The target is a DUF1488 domain-containing protein from Stenotrophomonas.

Target sequence: MTTYSAIHFNVSIETSGTDPFVARGFVHPQKSMEPLRQVFGEGATKAEAIAAARQMADLAASEMWLDPRYKRHID

Starting nanobody sequence: QVQLQESGGGLVQPGGSLRLSCAASGRISSRAAMSWFRQAPGKEREFVAVALGRSGATFYADSVQGRFTVSRDDAKNTVYLQMNSLKPEDTAVYYCAIQDISSPSRYEEYWGQGTQVTVSA

All structures and outcomes here come from computational prediction, and none has been tested in the lab.

## Round 1: S55A

S55A, in the nanobody's CDR2 (residues are numbered sequentially along each chain), is predicted to improve binding. The original serine forms a hydrogen bond with Glu42, on one of the target's strands. Alanine gives up the hydroxyl and instead rests against Pro20, in a target loop.

A hydrogen bond at a protein surface competes with water and is often worth less than it looks, so a methyl group against a proline ring may simply be the better trade. This variant becomes the parent sequence, the design on which new mutations are made.

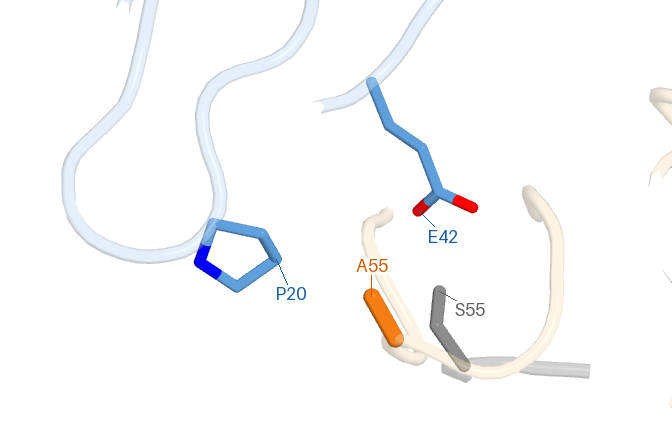
S55A beside target Pro20 and Glu42, with the old side chain in gray, the new one in orange and the target's residues in blue. Each close-up shows one of several predicted models, with close polar atoms joined by dashes; only those that persist from model to model count as bonds in the text.

## Round 2: S105W

With S105W in CDR3, the modelled interaction gets weaker. Ser105 sits against Leu59 on the target's helix, while the much larger tryptophan only grazes it. The nanobody's Tyr107 also loses its contact with target Val39.

A big hydrophobic ring next to a leucine sounds promising, but it only pays if it can settle against the surface. Here it seems to disturb the loop without burying anything new, and the mutation is dropped.

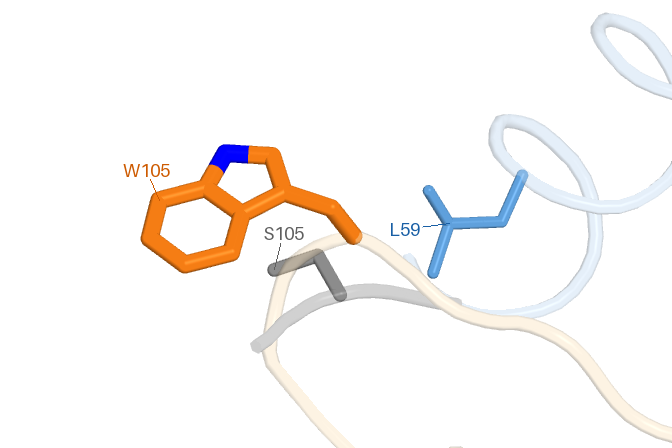
S105W next to target Leu59.

## Round 3: R54E

R54E, a charge reversal in CDR2, leaves predicted binding about where it was. Arg54 makes only glancing contact with target Glu42, and the new glutamate hydrogen bonds to that residue through its backbone.

One might expect a penalty for placing one acid near another. A backbone bond needs no particular side chain, however, and the charged end may be free to point into solvent. The parent sequence keeps its arginine.

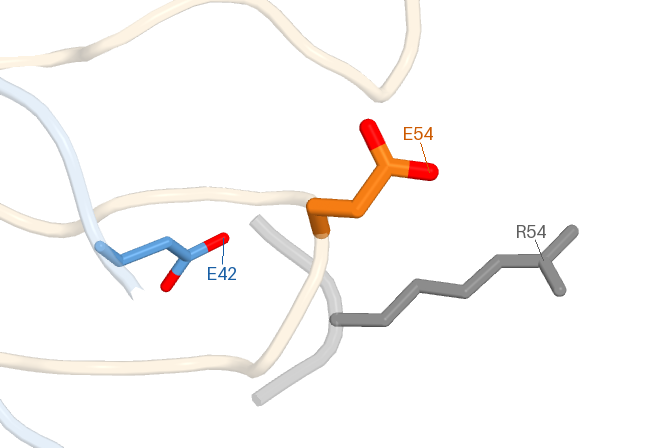
R54E next to target Glu42.

## Round 4: I28T

The CDR1 mutation I28T makes no appreciable difference in silico. Neither isoleucine nor threonine holds a lasting contact with the target, which probably explains why the swap is tolerated. A salt bridge does appear elsewhere, between the nanobody's Arg106 and target Glu63, but it brings no predicted gain. Ile28 stays.

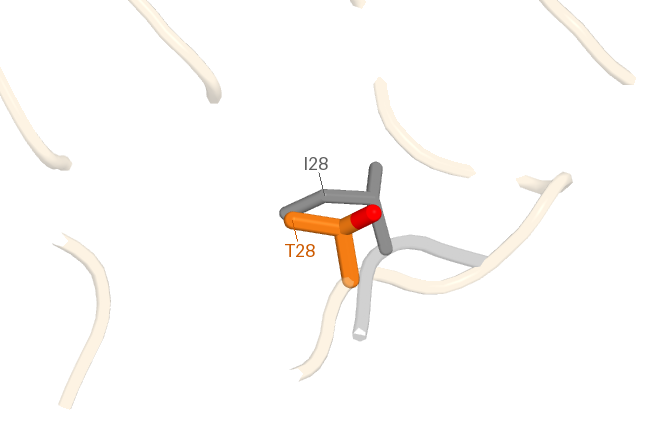
I28T, with no target residue near enough to be drawn.

## Round 5: V50Y

V50Y, in CDR2, is expected to hurt badly. Val50 lies against target Phe40, a strand residue that the nanobody also contacts with Ala33, Phe47 and Leu52. With tyrosine in its place, the nanobody can no longer be positioned reliably on the target, so there are no new contacts to read.

The likely problem is space. Valine helps line a snug site for the target's ring, and a tyrosine could fill the room that Phe40 needs. Val50 is retained.

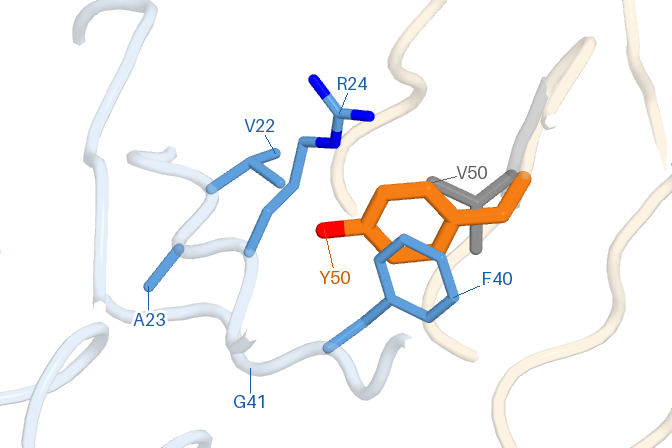
V50Y laid onto the parent's pose, near target Val22, Ala23, Arg24, Phe40 and Gly41.

## Round 6: A57F

Another CDR2 mutation, A57F, is expected to reduce affinity sharply. In the parent sequence, Ala57 fits against target Pro20 and Glu42. The phenylalanine variant yields no trustworthy binding arrangement.

If a lone methyl group already reaches both residues, the loop probably runs too close to the target to admit an aromatic ring. The variant is set aside.

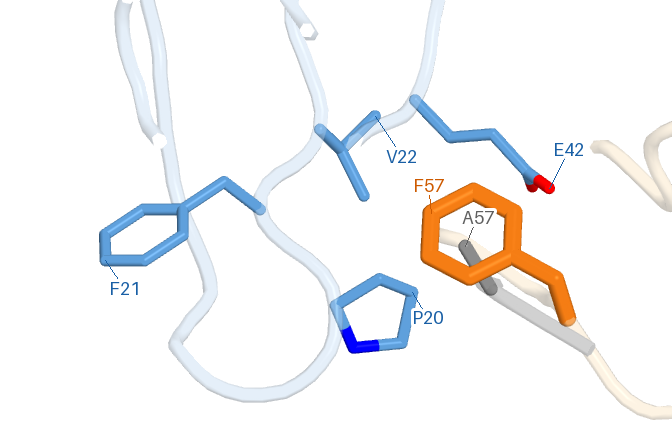
A57F among target Pro20, Phe21, Val22 and Glu42.

## Round 7: L52D

L52D underperforms by a wide margin in silico. Leu52, in CDR2, spans target Val22, Phe40 and Glu42, bridging neighboring strands. Once it becomes aspartate, the prediction fails to settle on a convincing complex.

Aspartate is a poor chemical match on two fronts. It removes the greasy surface that covers Val22 and Phe40, and it would put a partly buried negative charge beside Glu42. Either could account for the result, and leucine stays.

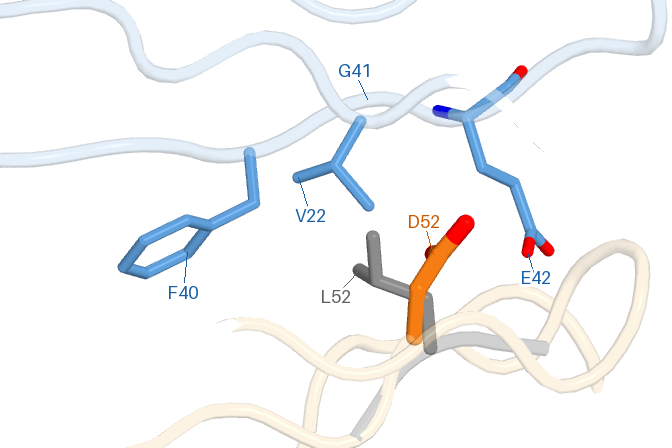
L52D laid onto the parent's pose, near target Val22, Phe40, Gly41 and Glu42.

## Round 8: G53N + R54F

Together, G53N + R54F are predicted to impair binding. In the parent's CDR2, Gly53 makes a backbone hydrogen bond to target Glu42, while Arg54 hardly reaches it. The roles now switch: Asn53 only brushes Glu42, and Phe54 both leans on it and bonds to it through the backbone. Meanwhile, the nanobody's Ala33 and Gln99 lose touch with target Phe40.

The looser grip on Phe40 is a plausible cause, though it cannot be assigned to either mutation alone. Neither is kept.

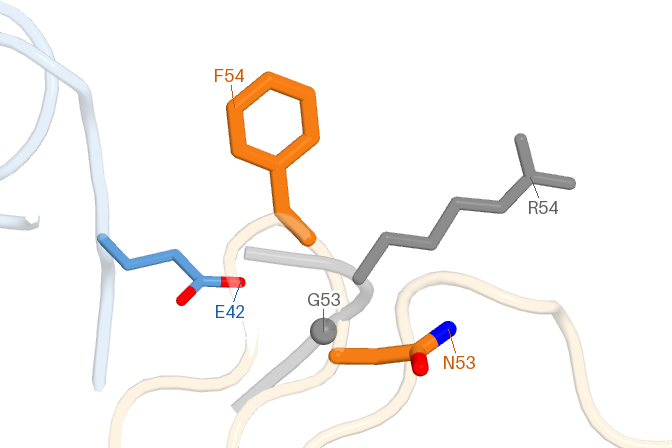
G53N + R54F next to target Glu42.

## Round 9: L52F + A55S

The modelled interaction weakens with L52F + A55S. Phe52 keeps leucine's contacts with target Val22, Phe40 and Glu42 and adds Gly41. Ser55 trades the Pro20 contact for its old hydrogen bond to Glu42. In the nanobody's framework, Phe37 picks up target Phe40, while Phe47 loses target Gln38.

A55S undoes the gain from round 1, so it may explain some or all of the decline, leaving the effect of Phe52 uncertain. The complex does at least hold together with this hydrophobic replacement, unlike with aspartate. The parent sequence is unchanged.

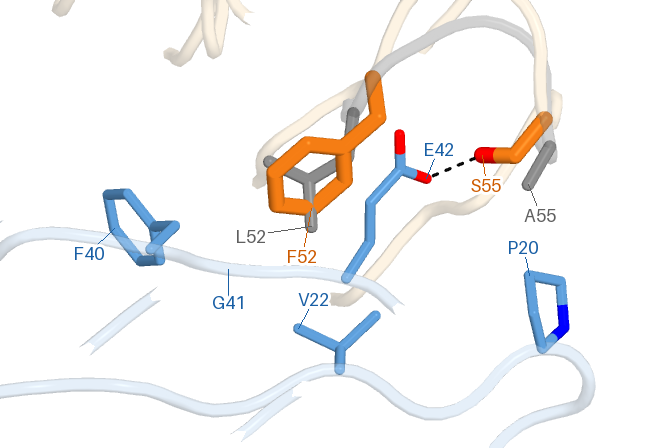
L52F + A55S with target Pro20, Val22, Phe40, Gly41 and Glu42.

## Round 10: L52E

L52E is predicted to impair binding severely. Leucine's contacts with target Val22, Phe40 and Glu42 give way to a model with no dependable placement of the nanobody.

Glutamate is a methylene longer than aspartate, but the extra reach offers no rescue. That points to the charge and the lost hydrophobic surface, more than side-chain length, as the trouble. The mutation is discarded.

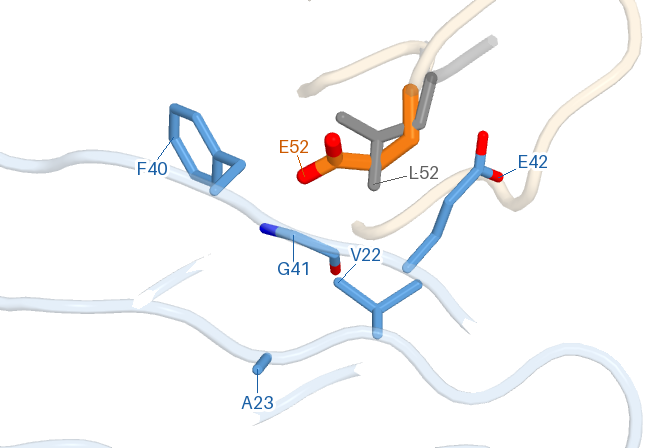
L52E laid onto the parent's pose, near target Val22, Ala23, Phe40, Gly41 and Glu42.

## Round 11: A57G

A57G is expected to enhance affinity substantially. Alanine's side-chain contacts with target Pro20 and Glu42 disappear, and Gly57 forms a backbone hydrogen bond to Glu42.

The change spreads across the interface. The nanobody's Ser35 now meets target Phe40, Leu52 reaches target Gly41, and the nanobody's Phe59 reaches target Glu14. In exchange, Phe47 loses its contact with target Gln38, Gln99 loses its hydrogen bond to that residue's backbone, and Tyr107 leaves target Val39.

Read alongside round 6, this suggests that even a methyl group is a little too much at position 57. Glycine takes up less room and allows more backbone shapes, which may let CDR2 settle better against the strands. The new parent sequence carries S55A + A57G.

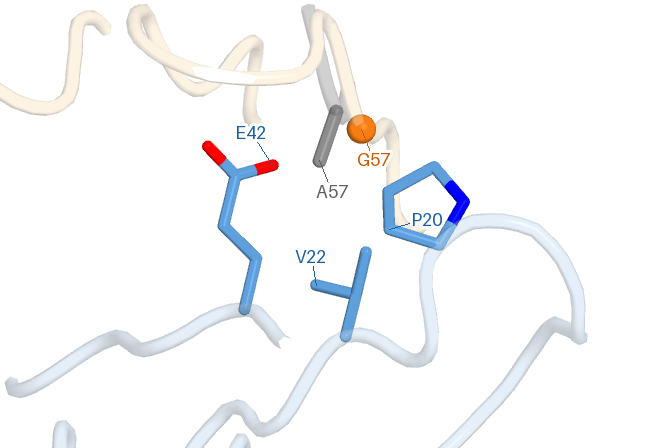
A57G beside target Pro20, Val22 and Glu42.

## Round 12: G53E + E109D

The pair G53E + E109D outperforms the parent sequence in silico. In CDR2, Gly53 had only marginal contact with target Glu42, whereas Glu53 makes a backbone hydrogen bond to it, despite bringing like charges close together. In CDR3, Glu109 had a hydrogen bond to the backbone of target Gln38, and the shorter Asp109 makes no consistent contact.

Neither change looks like an obvious gain, but the surrounding loop rearranges its contacts. The nanobody's Arg54 forms a salt bridge with target Asp19 and lies against Pro20 and Glu42. Ala55 leaves Pro20, and both Ala55 and Gly57 lose their backbone bonds to Glu42. A better-seated CDR2 could be the reason for the gain, although the two mutations are not tested separately. Both join the parent sequence.

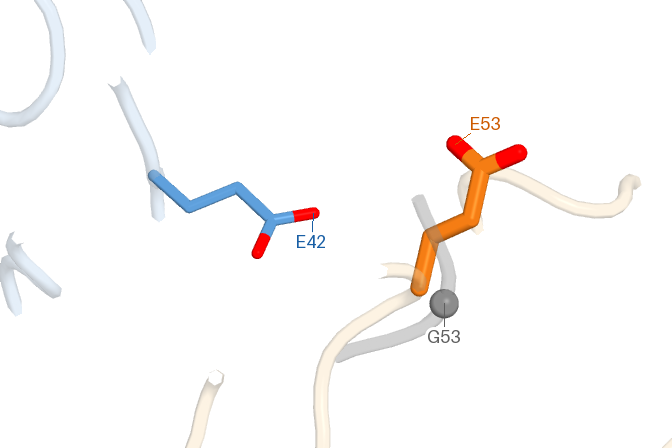
G53E next to target Glu42.

## Round 13: L52P + Y107F

L52P + Y107F is expected to hurt considerably. Of leucine's partners on the target (Val22, Phe40, Gly41 and Glu42), proline keeps only Phe40. In CDR3, Tyr107 had rested against target Arg37, Met56 and Ala60, with hydrogen bonds to the Gln38 backbone and, through its own backbone, to Glu63. Phe107 leaves the helix and lies against target Phe26, Pro35, Leu36, Arg37 and Gln38.

The whole nanobody has moved. Its Ser35 and Phe47 come off target Phe40, its Phe37 swaps target Gln38 for Pro35, and a new salt bridge from its Arg31 to target Glu42 does not make up the difference. Proline could distort CDR2, and phenylalanine lacks tyrosine's hydrogen-bonding hydroxyl, so either may contribute. Both are rejected.

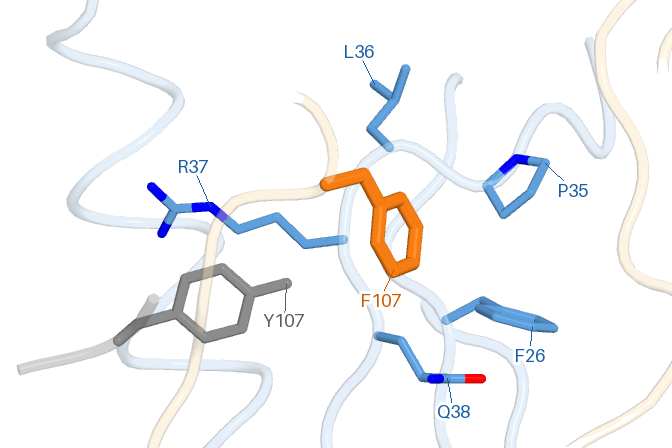
Y107F with the parent laid onto the new pose, near target Phe26, Pro35, Leu36, Arg37 and Gln38.

## Round 14: L52E

L52E, now made in the updated parent sequence, again causes a large drop in predicted affinity. This time the model gives a complex, but a displaced one. Glu52 touches only target Phe40, having lost Val22, Gly41 and Glu42.

As in round 13, the nanobody's Ser35 and Phe47 leave Phe40, with Ser35 now bonding to target Gln38 and the nanobody's Phe37 moving to target Pro35. Since one mutation is enough to cause this shift, Leu52 appears to hold the nanobody in register, and it is kept.

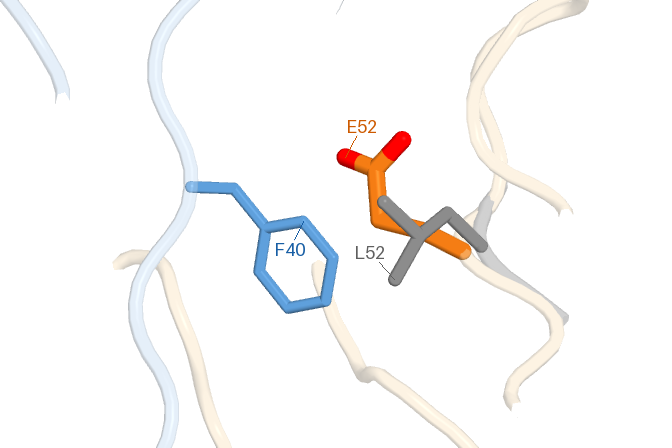
L52E with the parent laid onto the new pose, beside target Phe40.

## Round 15: R54S

With R54S, the modelled interaction is essentially unchanged. Serine gives up arginine's salt bridge to target Asp19, but it preserves the Pro20 contact and the backbone bond to Glu42, and adds a side-chain hydrogen bond to Glu42.

The new bond may offset the loss, or the salt bridge may be worth little, which also cautions against crediting it for round 12. As in round 3, the backbone at position 54 seems to matter more than the charge. Arg54 remains.

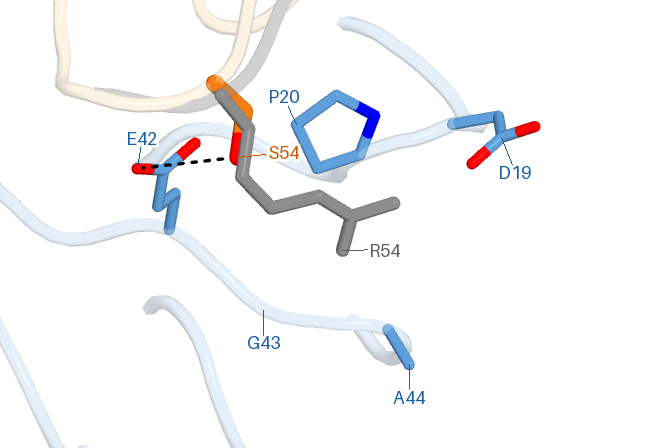
R54S among target Asp19, Pro20, Glu42, Gly43 and Ala44.

## Round 16: S105G

S105G is predicted to neither help nor hurt. Removing the side chain leaves only a faint contact with target Leu59, while the nanobody's Asp109 gains a salt bridge to target Arg37.

Together with round 2, this suggests that position 105 contributes little on its own but accommodates small residues more easily than a bulky one. The parent sequence keeps serine.

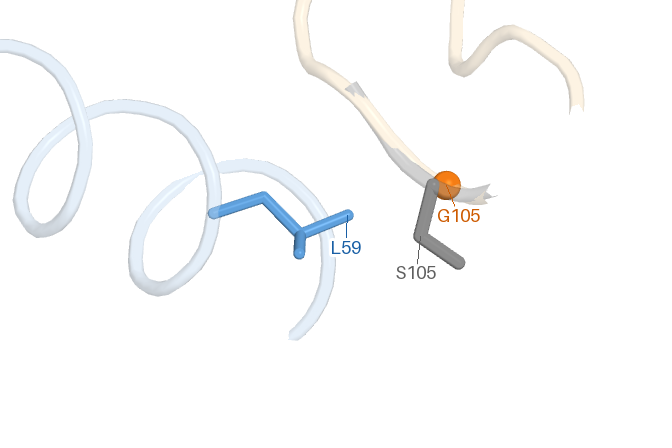
S105G next to target Leu59.

## Round 17: R54G + Q99L

R54G + Q99L underperforms dramatically in silico. In the parent sequence, Arg54 engages target Asp19, Pro20 and Glu42, while Gln99 in CDR3 nestles among target Gln38, Phe40 and Met56, where strand meets helix. The double mutant has no credible predicted binding mode.

Position 54 has tolerated glutamate and serine, which casts suspicion on Q99L, whose branched, nonpolar side chain may fit that junction poorly. But glycine could also loosen CDR2, so the cause remains open. Neither mutation is carried forward.

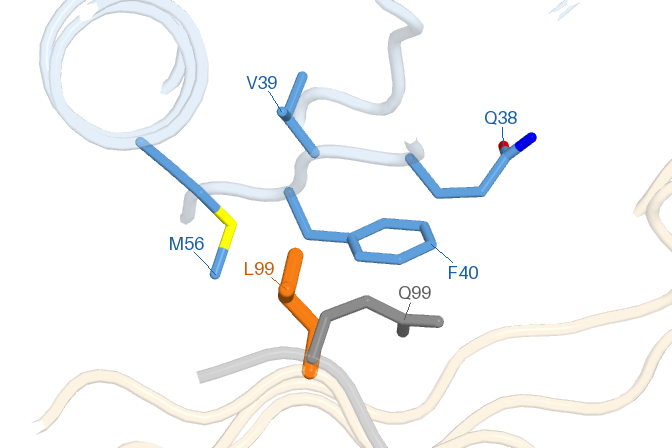
Q99L laid onto the parent's pose, near target Gln38, Val39, Phe40 and Met56.

## What the target wants from a binder

The best design overall is the one from round 12, carrying G53E + S55A + A57G + E109D. It far outperforms the starting nanobody in silico, and its interface is predicted with confidence.

Final sequence: QVQLQESGGGLVQPGGSLRLSCAASGRISSRAAMSWFRQAPGKEREFVAVALERAGGTFYADSVQGRFTVSRDDAKNTVYLQMNSLKPEDTAVYYCAIQDISSPSRYEDYWGQGTQVTVSA

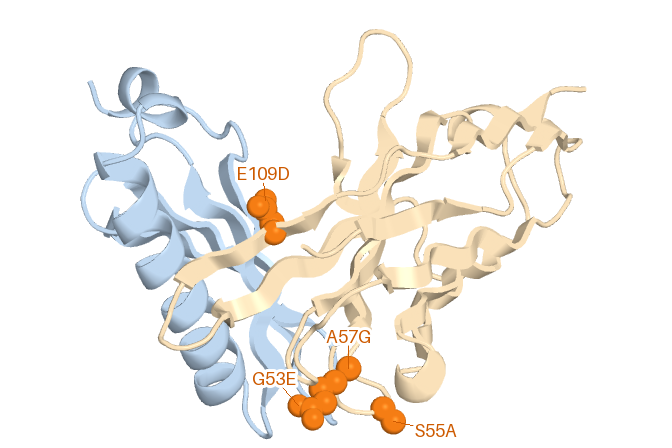
The final complex, with the target in pale blue, the nanobody in pale orange and the side chains that differ from the start as orange spheres.

The predictions favor a close-fitting, largely hydrophobic site for target Phe40, built from the nanobody's Ala33, Ser35, Phe47, Val50, Leu52 and Gln99. Position 50 does better with compact valine than with tyrosine. Position 52 favors leucine, which also covers target Val22, while the nanobody's Phe59 extends the contact across target Glu14, Thr15, Ser16, Val22 and Arg24.

Around target Pro20 and Glu42, the models prefer a CDR2 that can approach closely and bond through its backbone. Glycine at 57 gives the largest predicted gain, and alanine is preferred to serine at 55. Position 54 accepts arginine, glutamate or serine about equally.

On the target's helix, the nanobody's Ile101 covers Met56 and Leu59, and Tyr107 links Met56, Ala60 and Glu63 to the strand at Arg37 and Gln38. Gln99 and Tyr107 are best left alone, although each was only changed alongside another mutation.

The predictions argue against acids at nanobody position 52, bulky rings at 50, 57 and 105, and changes that pull the binder off target Phe40. They give little reason to chase extra salt bridges, which come and go here with hardly any effect on modelled binding.